User: Which surface does this antibody Fv cover on its target, a large ribosomal subunit protein bL12 C-terminal domain-containing protein?

Target: MEGEYFALVCDGVPILVVLTDTGPNLLEAVKVVSRHTGLSLWHSKLLLGDLPATLLDDVTGDRAERLITDLRTVGAAAEIRYR

Starting design: VH: EVQLVQSGPELKKPGASVKVSCKASGYTSTIYDINWVRQAPGQGLEWMGWIFVAKGEITYADDFKGRFVFSLDTSVSTAYLQISSLKAEDTAVYYCERRDTEVNWGQGTLVTVSS VL: DIQVTQSPSSLSASVGDRVTITCITSTDDVFEHNWYQQKPGKVPKLLISGDFTLRPGVPSRFSGSGSGTDFTLTISSLQPEDVATYYCLQHYEPLQTFGQGTKVEIK

Modelled complex:
């Protein structure tokens, strides 16, 4: 039942990933963002220049968690939000 | 998945205008780039410029400033390339490339300019 | 715009060979290096972008490397399906420039 309830809540609401803190190493955060978004390193850097920054705005929970996990490894912070 | 479908081939005379469309379908994000790329017959790829959609910024390569205009209509998920004052050397396949979590190409649009 | 020169312009190699394609820029302030594959009659496909990141679904025999003005695409063991023209695309913000392409054939 837990999986069924979770699926119903997530199916109807798009997931956002929002960066709140680039951490101690901006370049490493930019590389993580570029890898997950497909944007160039330059556009990824521009996106991170205006926090809080929406990094992904129509993604699965799995993709969101992978990005958040990778950002944490470089000391950055992001969170899931619902639209 | 995201699919890009471009408008069909065009046969034009010098001096005319053409508008190539690139329609996206499926789930889409506001966090992506649209690139336009030209390939003349038997030649390599030429980068024409891009739209940074998240910031609404358009950049043209130097050789494509003037007669070439990019636009985006988000209500129909369609990017456009307009070429005015067509010349014979504009004969080429024109591609759109979308970069987001997946990188996709349109099938290309052949524009032929001949008298 | 910067100048981007690929070498060689074409090559012919045997299945299993290691193939190296070099892309040289006229400036060392290039921000990002991309590699594209275009098979005969097909649309281009992005192989490598970002910090030499292999795109999902691209075989691991492809790799990118380089620094400064000198960048390479390596195919560690050439396969028949790798017959294509390869292009580098260099980012030097805000612009990008393609190399002229390298045609790869099987002997």
């Amino acid at each position: 039942m837990e999986g069924e309830y979770f699926a119903l809540v997530c199916d109807g609401v798009p997931i956002l990933v929002v960066l709140t803190d680039t951490g101690p190493n901006l370049l490493e955060a930019v590389k993580v963002v570029s890898r997950h978004t497909g944007l160039s390193l330059w556009h990824s850097k521009l996106l991170l220049g205006d926090l809080p920054a929406t990094l992904l705005d129509d993604v699965t929970g799995d993709r969101a968690e992978r990005l958040i996990t990778d950002l944490r490894t470089v000391g950055a912070a992001a969170e899931i939000r619902y639209r | 998945e995201v699919q890009l479908v471009q408008s069909g081939p065009e046969l034009k005379k010098p001096g005319a205008s053409v508008k190539v469309s690139c329609k996206a379908s499926g789930y889409t994000s506001t966090i992506y780039d649209i690139n336009w790329v030209r390939q003349a017959p038997g030649q390599g790829l030429e980068w024409m410029g891009w739209i940074f959609v998240a910031k609404g910024e358009i950049t043209y390569a130097d050789d494509f400033k003037g007669r070439f205009v990019f636009s985006l209509d988000t209500s129909v998920s369609t990017a456009y390339l307009q070429i005015s004052s067509l010349k014979a050397e504009d004969t080429a396949v024109y591609y759109c490339e979308r970069r987001d979590t997946e990188v996709n190409w349109g099938q290309g649009t052949l524009v032929t300019v001949s008298s | 715009d910067i100048q981007v020169t690929q070498s060689p312009s074409s090559l012919s190699a045997s299945v299993g060979d290691r193939v190296t394609i070099t892309c040289i820029t006229s400036t060392d302030d290039v921000f990002e290096h991309n590699w594209y594959q275009q098979k005969p009659g097909k649309v281009p496909k992005l192989l490598i972008s970002g910090d030499f990141t292999l795109r999902p679904g691209v075989p691991s025999r492809f790799s990118g490397s380089g620094s400064g003005t000198d960048f390479t695409l390596t195919i560690s063991s050439l396969q028949p399906e790798d017959v294509a023209t390869y292009y580098c695309l260099q980012h030097y913000e805000p612009l990008q420039t393609f190399g002229q392409g390298t045609k790869v054939e099987i002997k």

Advisor: It covers a helical stretch from Lys31 to Leu47, including the loop within it, and a neighbouring strand leading to Asp57. Binder residues are marked heavy or light and numbered sequentially along each chain; unmarked residues are the target's. All structures and effects on binding here are computed, not measured.

User: What happens with heavy Ser29 to Arg, Thr30 to Arg and Asp33 to His, all in CDR-H1?

Advisor: Predicted affinity falls. Heavy His33 keeps the aspartate's hydrogen bond to His43 and adds one to the Ser40 backbone. Both arginines engage Asp57, as the small hydroxyl residues did, but heavy Arg30 also sits near Arg83. That repulsion may offset its new salt bridge.

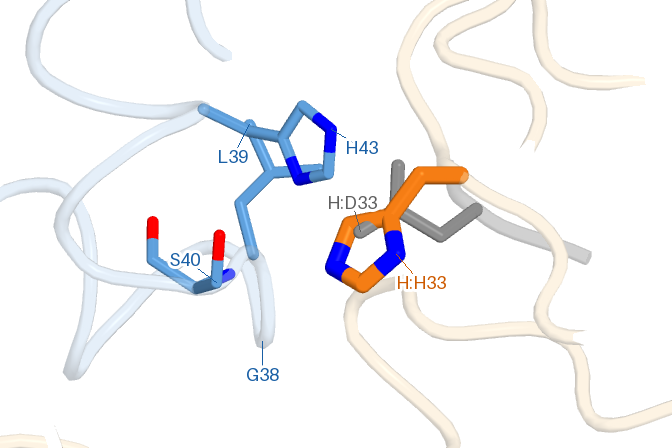
Heavy Asp33 to His beside Leu39, Ser40 and His43, with the old side chain gray, the new one orange and target residues blue. Here and below, any dashes link polar atoms that lie close in one sampled model; a bond that most other predictions lack is treated as absent in the text.

User: What about heavy Ala54 to Tyr with light Phe31 to Tyr?

Advisor: The modelled interaction gets weaker than in the starting design. In CDR-H2, heavy Tyr54 reaches Leu47 and the Thr54 backbone, where alanine hardly touched the target. In CDR-L1, however, light Tyr31 keeps only Trp42 of the phenylalanine's two partners. Losing the nonpolar contact with Leu41 may outweigh the gains.

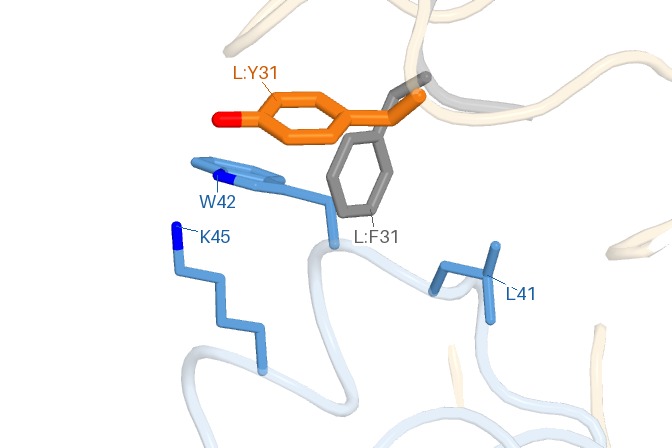
Light Phe31 to Tyr near Leu41, Trp42 and Lys45.

User: And heavy Asp33 to Glu with heavy Thr101 to Ile?

Advisor: Predicted affinity rises, making this the best design so far. The longer heavy Glu33 still bonds to His43, and now also reaches Leu39 and hydrogen-bonds to the side chain and backbone of Ser40. In CDR-H3, heavy Ile101 keeps the backbone bond with Thr37 and the contact with Arg63, while its packing shifts from Thr37 to the nonpolar Leu56. Either replacement could be responsible.

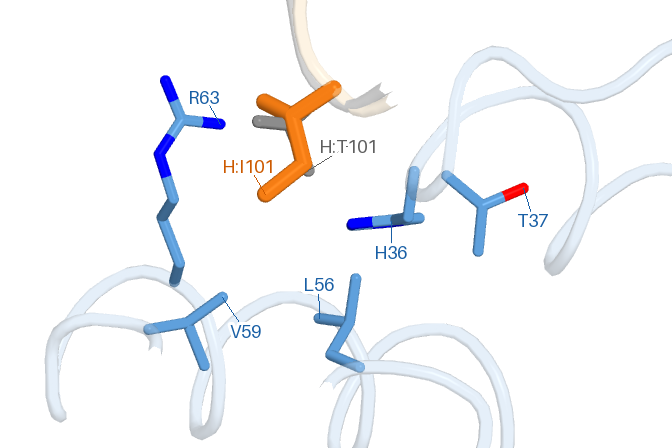
Heavy Thr101 to Ile among Thr37, Leu56, Val59 and Arg63.

User: Building on that, how do light Asp51 to Leu, Arg55 to Gln and His91 to Gln fare?

Advisor: Predicted affinity is essentially unchanged, so they are not kept. In CDR-L2, light Leu51 gives up a salt bridge with Lys31 but packs against that residue and Leu41, perhaps an even trade. Light Gln55 loses only glancing contacts, and light Gln91 eases away from Trp42.

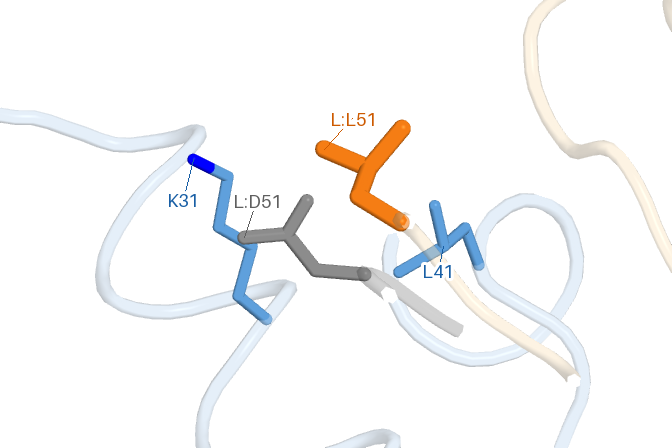
Light Asp51 to Leu next to Lys31 and Leu41.

User: Suppose the candidate has heavy Ser29 to Pro, Thr30 to Arg, Phe52 to Tyr and Asp100 to Thr.

Advisor: The modelled interaction gets much weaker. Heavy Pro29 has no hydroxyl to offer Asp57, and heavy Arg30 again lies near Arg83. Heavy Tyr52 gains a bond to the His43 backbone but loses Leu47, suggesting that this leucine-rich patch suits the less polar phenylalanine. Heavy Thr100 stays peripheral, like the aspartate.

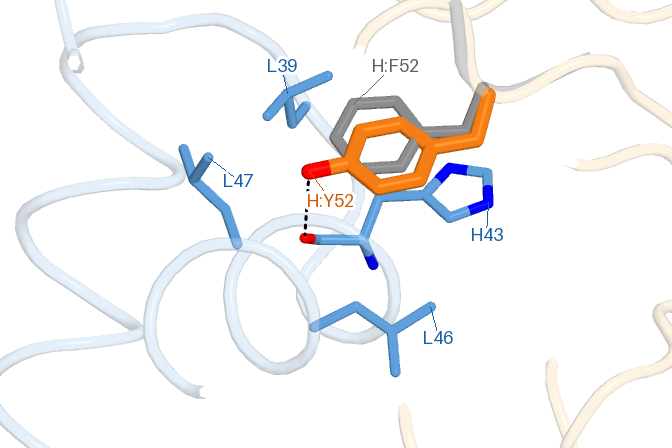
Heavy Phe52 to Tyr against Leu39, His43, Leu46 and Leu47.

User: What do heavy Ser29 to His, Glu33 to Val and Arg99 to Tyr do?

Advisor: They decrease predicted affinity. Heavy Val33 still touches His43 but cannot make the glutamate's side-chain hydrogen bonds, a likely cost at this polar spot. Heavy His29 moves from Asp57 to Asp58 and Val59, while heavy Tyr99 only skims the Gly38 loop, as arginine did.

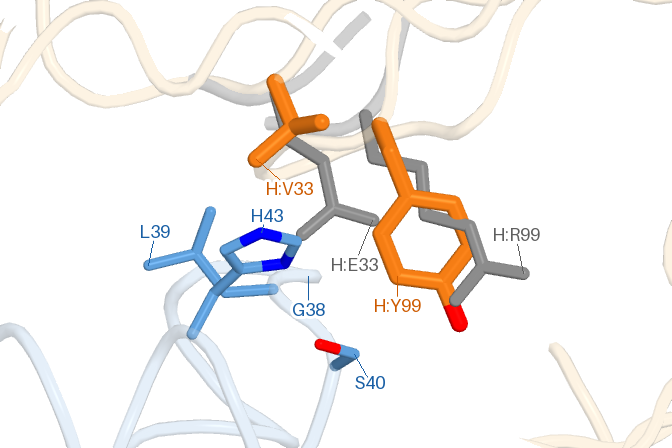
Heavy Glu33 to Val and Arg99 to Tyr by Gly38, Leu39, Ser40 and His43.

User: Take heavy Ser29 to Thr and Phe52 to Ile, with light Thr53 to Ser and Arg55 to Trp.

Advisor: Predicted affinity falls. Heavy Thr29 preserves the bond to Asp57, but heavy Ile52 touches only His43, whereas the ring also covered Leu39, Leu46 and Leu47. Being hydrophobic is apparently not enough there. Light Ser53 slips off Arg35, and light Trp55 settles against Gly38.

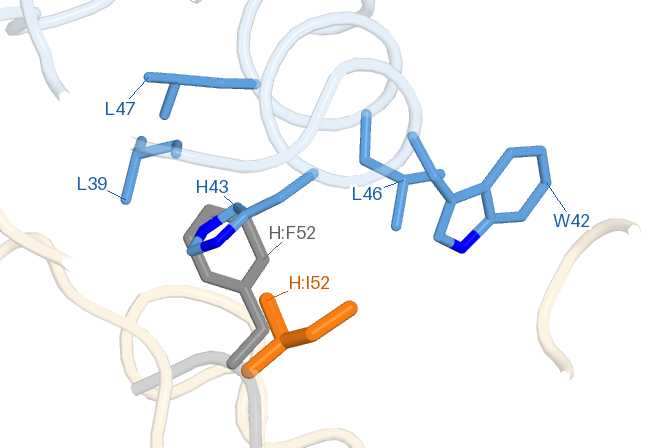
Heavy Phe52 to Ile with Leu39, His43, Leu46 and Leu47.

User: How about heavy Ser29 to Asn and Asp100 to Ser, plus light Glu32 to Asp and Asp51 to Glu?

Advisor: The modelled interaction stays about level, and the best design so far stands. Both light replacements conserve charge and polar partner: light Asp32 still bonds to the Leu41 backbone, though it loses Ser40, and light Glu51 still pairs with Lys31. Heavy Ser100 remains marginal. Heavy Asn29 rests on Asp57 without a hydrogen bond, so that bond seems dispensable here.

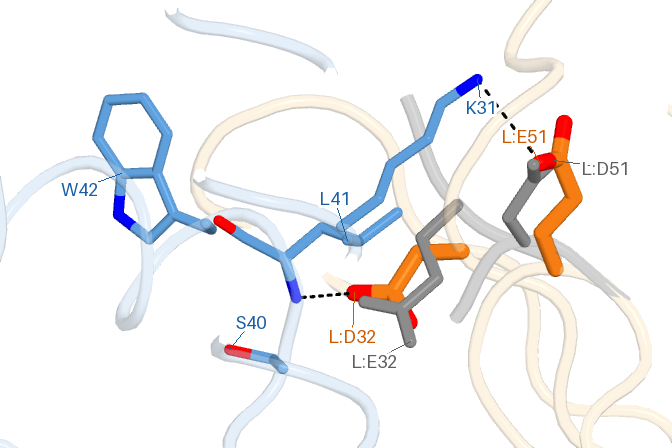
Light Glu32 to Asp and Asp51 to Glu near Lys31, Ser40 and Leu41.

User: What follows from heavy Glu33 to Ser, Phe52 to Tyr and Arg99 to Asn, with light Thr53 to Val?

Advisor: Predicted affinity decreases sharply. No reliable binding arrangement emerges, so the new contacts are unknown. Serine is probably too short to bridge Ser40 and His43 as heavy Glu33 does, and the ring beside Leu46 and Leu47 changes too, but no single cause can be assigned.

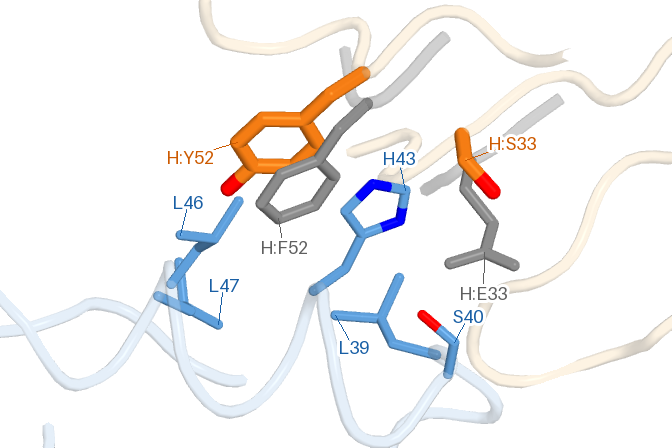
Heavy Glu33 to Ser and Phe52 to Tyr, overlaid on the earlier design's pose near Ser40, His43 and Leu46.

User: And heavy Ser29 to Phe, Ile31 to Glu and Phe52 to Trp?

Advisor: The modelled interaction becomes far weaker, and the binder's placement is again uncertain. Heavy Ile31 normally lies along Thr54 to Asp57, where a glutamate would plausibly put charge against leucines and near another acid. The larger rings at heavy 29 and 52 may also fit poorly.

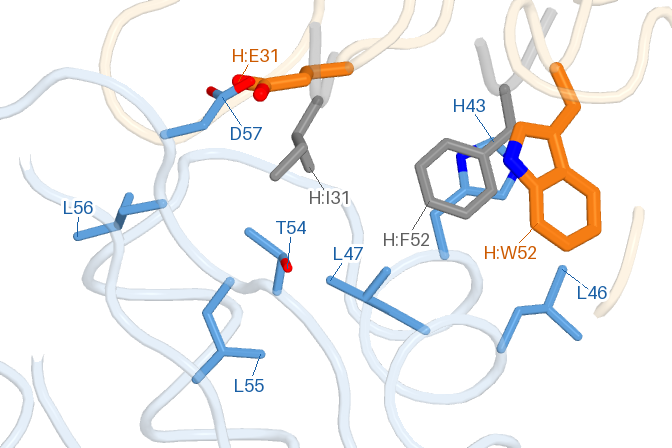
Heavy Phe52 to Trp and Ile31 to Glu, overlaid on the earlier design's pose by His43, Leu47, Leu55 and Asp57.

User: Where do heavy Thr30 to Lys, heavy Asp100 to Gly and light Pro94 to Glu lead?

Advisor: Predicted affinity increases, and this candidate becomes the best design so far. In CDR-L3, light Glu94 lies against Trp42, where proline had no lasting contact. Heavy Lys30 keeps the backbone bond to Asp57 but loses the threonine's side-chain bond, and heavy Gly100 still only grazes Thr37 and Gly38. The new packing may help, although light His91 leaves Trp42, so the contacts explain the gain only partly.

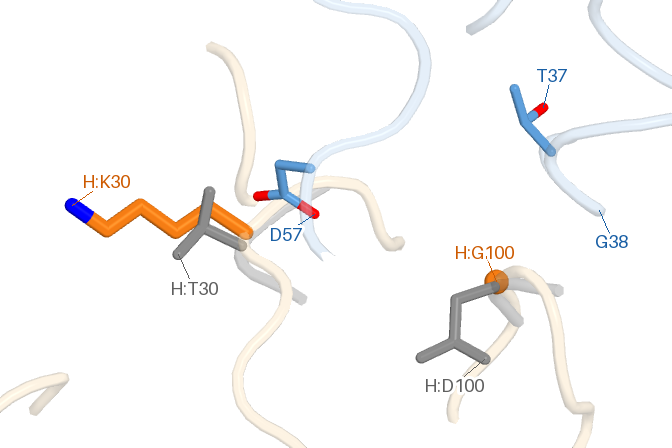
Heavy Thr30 to Lys and Asp100 to Gly with Thr37, Gly38 and Asp57.

User: From there, what about heavy Ala54 to Pro and Val103 to Ile, with light Val30 to Gly and Gln96 to Gly?

Advisor: The modelled interaction gets stronger, and all four carry forward. None of the old residues touched the target steadily. Now heavy Pro54 just brushes Leu47 and heavy Ile103 brushes Gly38, while the glycines stay clear. Elsewhere, heavy Thr28 gains packing with Asp58 and heavy Glu33 with Ser40, as some leucine contacts come and go. The benefit may be indirect, through loop shape.

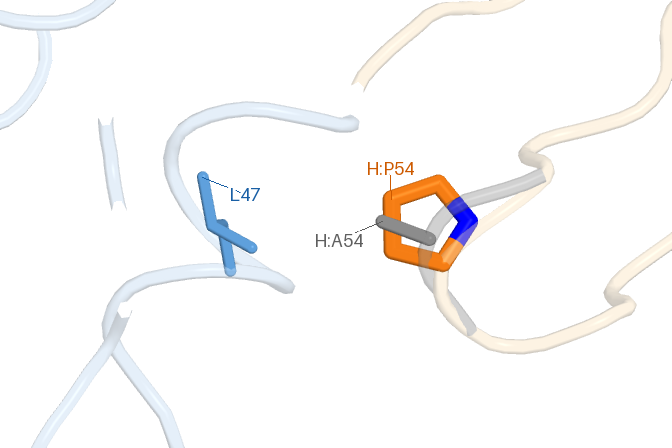
Heavy Ala54 to Pro beside Leu47.

User: How does heavy Ser29 to Pro do alongside light Glu32 to Asp and Asp51 to Thr?

Advisor: Predicted affinity falls. Heavy Pro29 loses Asp57, and its neighbours heavy Thr28 and Lys30 lose their bonds to Asp58 and Asp57, suggesting that proline disturbs the loop. Light Thr51 leaves Lys31 without the substitute packing that leucine supplied. Light Asp32, tolerated earlier, again holds Leu41 but not Ser40.

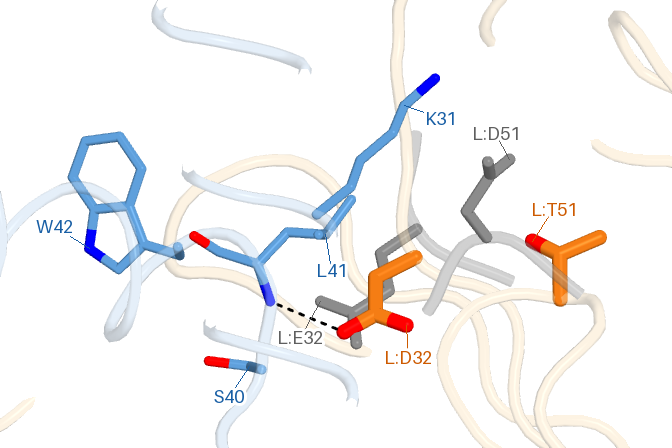
Light Glu32 to Asp and Asp51 to Thr around Lys31, Ser40 and Leu41.

User: Consider heavy Trp50 to Arg and Arg99 to Ala, with light Glu32 to Ser.

Advisor: Predicted affinity decreases steeply. Heavy Trp50 in CDR-H2 spans Ser40, Trp42 and His43 and hydrogen-bonds to His43; arginine retains only packing with His43. Heavy Ala99 loses the bond that arginine now makes to the Gly38 backbone, and light Ser32 loses the one to Leu41. Together, these losses probably loosen the centre of the interface.

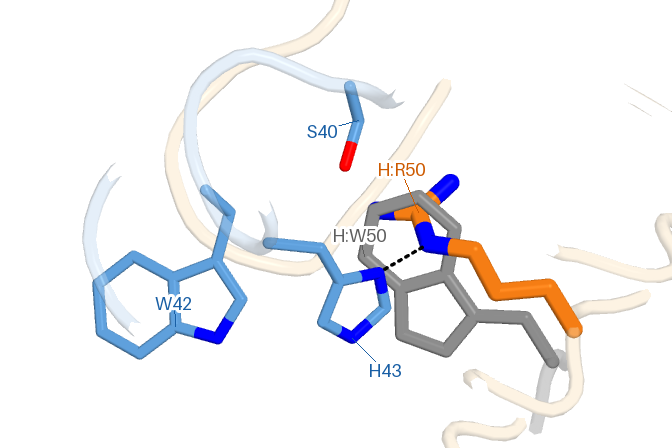
Heavy Trp50 to Arg facing Ser40, Trp42 and His43.

User: What about heavy Arg99 to Tyr with light Arg55 to Leu?

Advisor: The modelled interaction gets weaker. Heavy Tyr99 does not reproduce the hydrogen bond to the Gly38 backbone, while light Leu55 gives up only faint contacts with Arg35 and Gly38. The heavy replacement is the likelier cause, since light Arg55 was removed earlier without a net penalty.

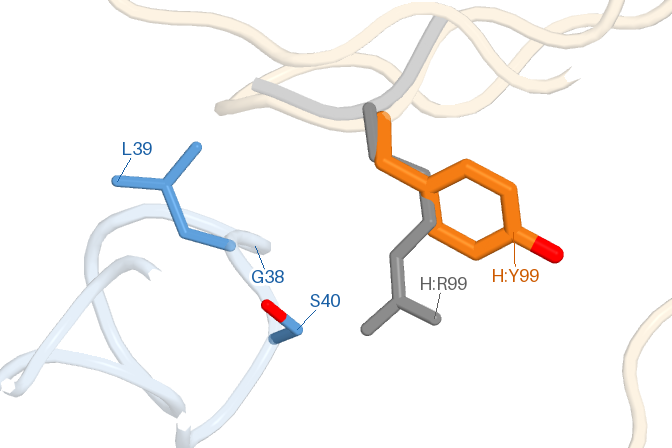
Heavy Arg99 to Tyr along Gly38, Leu39 and Ser40.

User: And heavy Thr28 to Val, Ser29 to Lys and Ile31 to Phe?

Advisor: Predicted affinity falls. Heavy Val28 lacks the hydroxyl that bonded to Asp58, and heavy Lys29 swaps Asp57 for the Asp58 backbone. Heavy Phe31 reaches Leu47 but loses Leu55 and Leu56, so the branched isoleucine seems to fit this strand better.

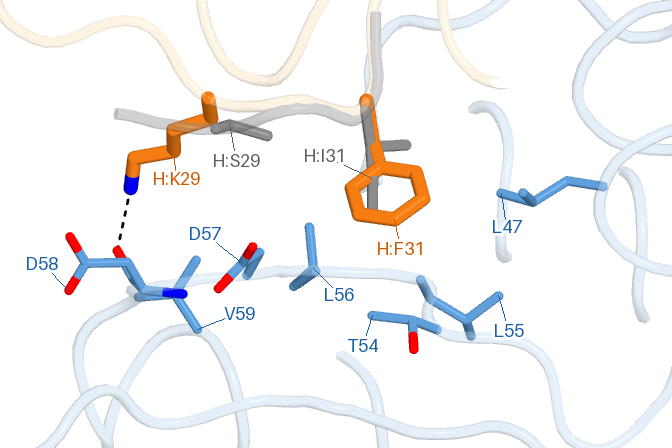
Heavy Ile31 to Phe and Ser29 to Lys near Leu47 and the stretch from Thr54 to Val59.

User: Which design comes out best overall?

Advisor: The one combining heavy Lys30, Glu33, Pro54, Gly100, Ile101 and Ile103 with light Gly30, Glu94 and Gly96. Its predicted affinity is far higher than at the start, and its interface is confidently modelled.

Final design: VH: EVQLVQSGPELKKPGASVKVSCKASGYTSKIYEINWVRQAPGQGLEWMGWIFVPKGEITYADDFKGRFVFSLDTSVSTAYLQISSLKAEDTAVYYCERRGIEINWGQGTLVTVSS VL: DIQVTQSPSSLSASVGDRVTITCITSTDDGFEHNWYQQKPGKVPKLLISGDFTLRPGVPSRFSGSGSGTDFTLTISSLQPEDVATYYCLQHYEELGTFGQGTKVEIK

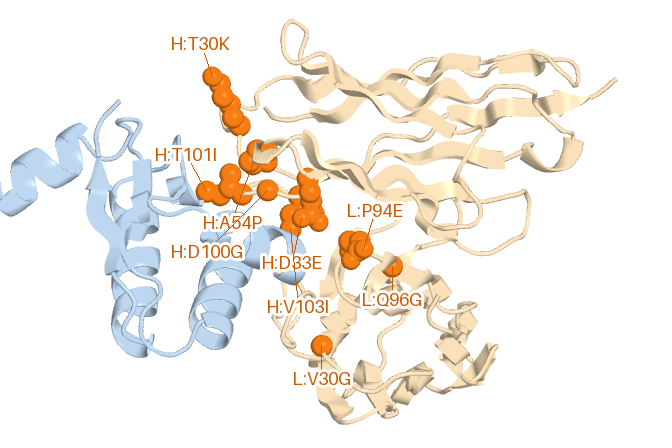
The final complex, with the target pale blue, the binder pale orange and side chains that differ from the start as orange spheres.

User: So what does this target want from a binder?

Advisor: Around Ser40 and His43, the predictions favor a long hydrogen-bonding glutamate at heavy 33, with tryptophan at heavy 50 and phenylalanine at heavy 52 covering the adjacent surface. They favor isoleucines at heavy 31 and 101, against the Leu55 strand and near Val59, and small polar residues at heavy 28 and 29 for Asp58 and Asp57. Heavy Arg99 bonds to the Gly38 backbone and an acid at light 32 to that of Leu41, while light Glu93 and Glu94 pack against Trp42. Light 51 appears to accept either an acid or leucine beside Lys31.

The predictions discourage proline or bulk at heavy 29, arginine at heavy 30, charge or a ring at heavy 31, a shorter side chain at heavy 33, and replacing heavy Trp50, Phe52 or Arg99. Because replacements always came in groups, each of these preferences is an inference.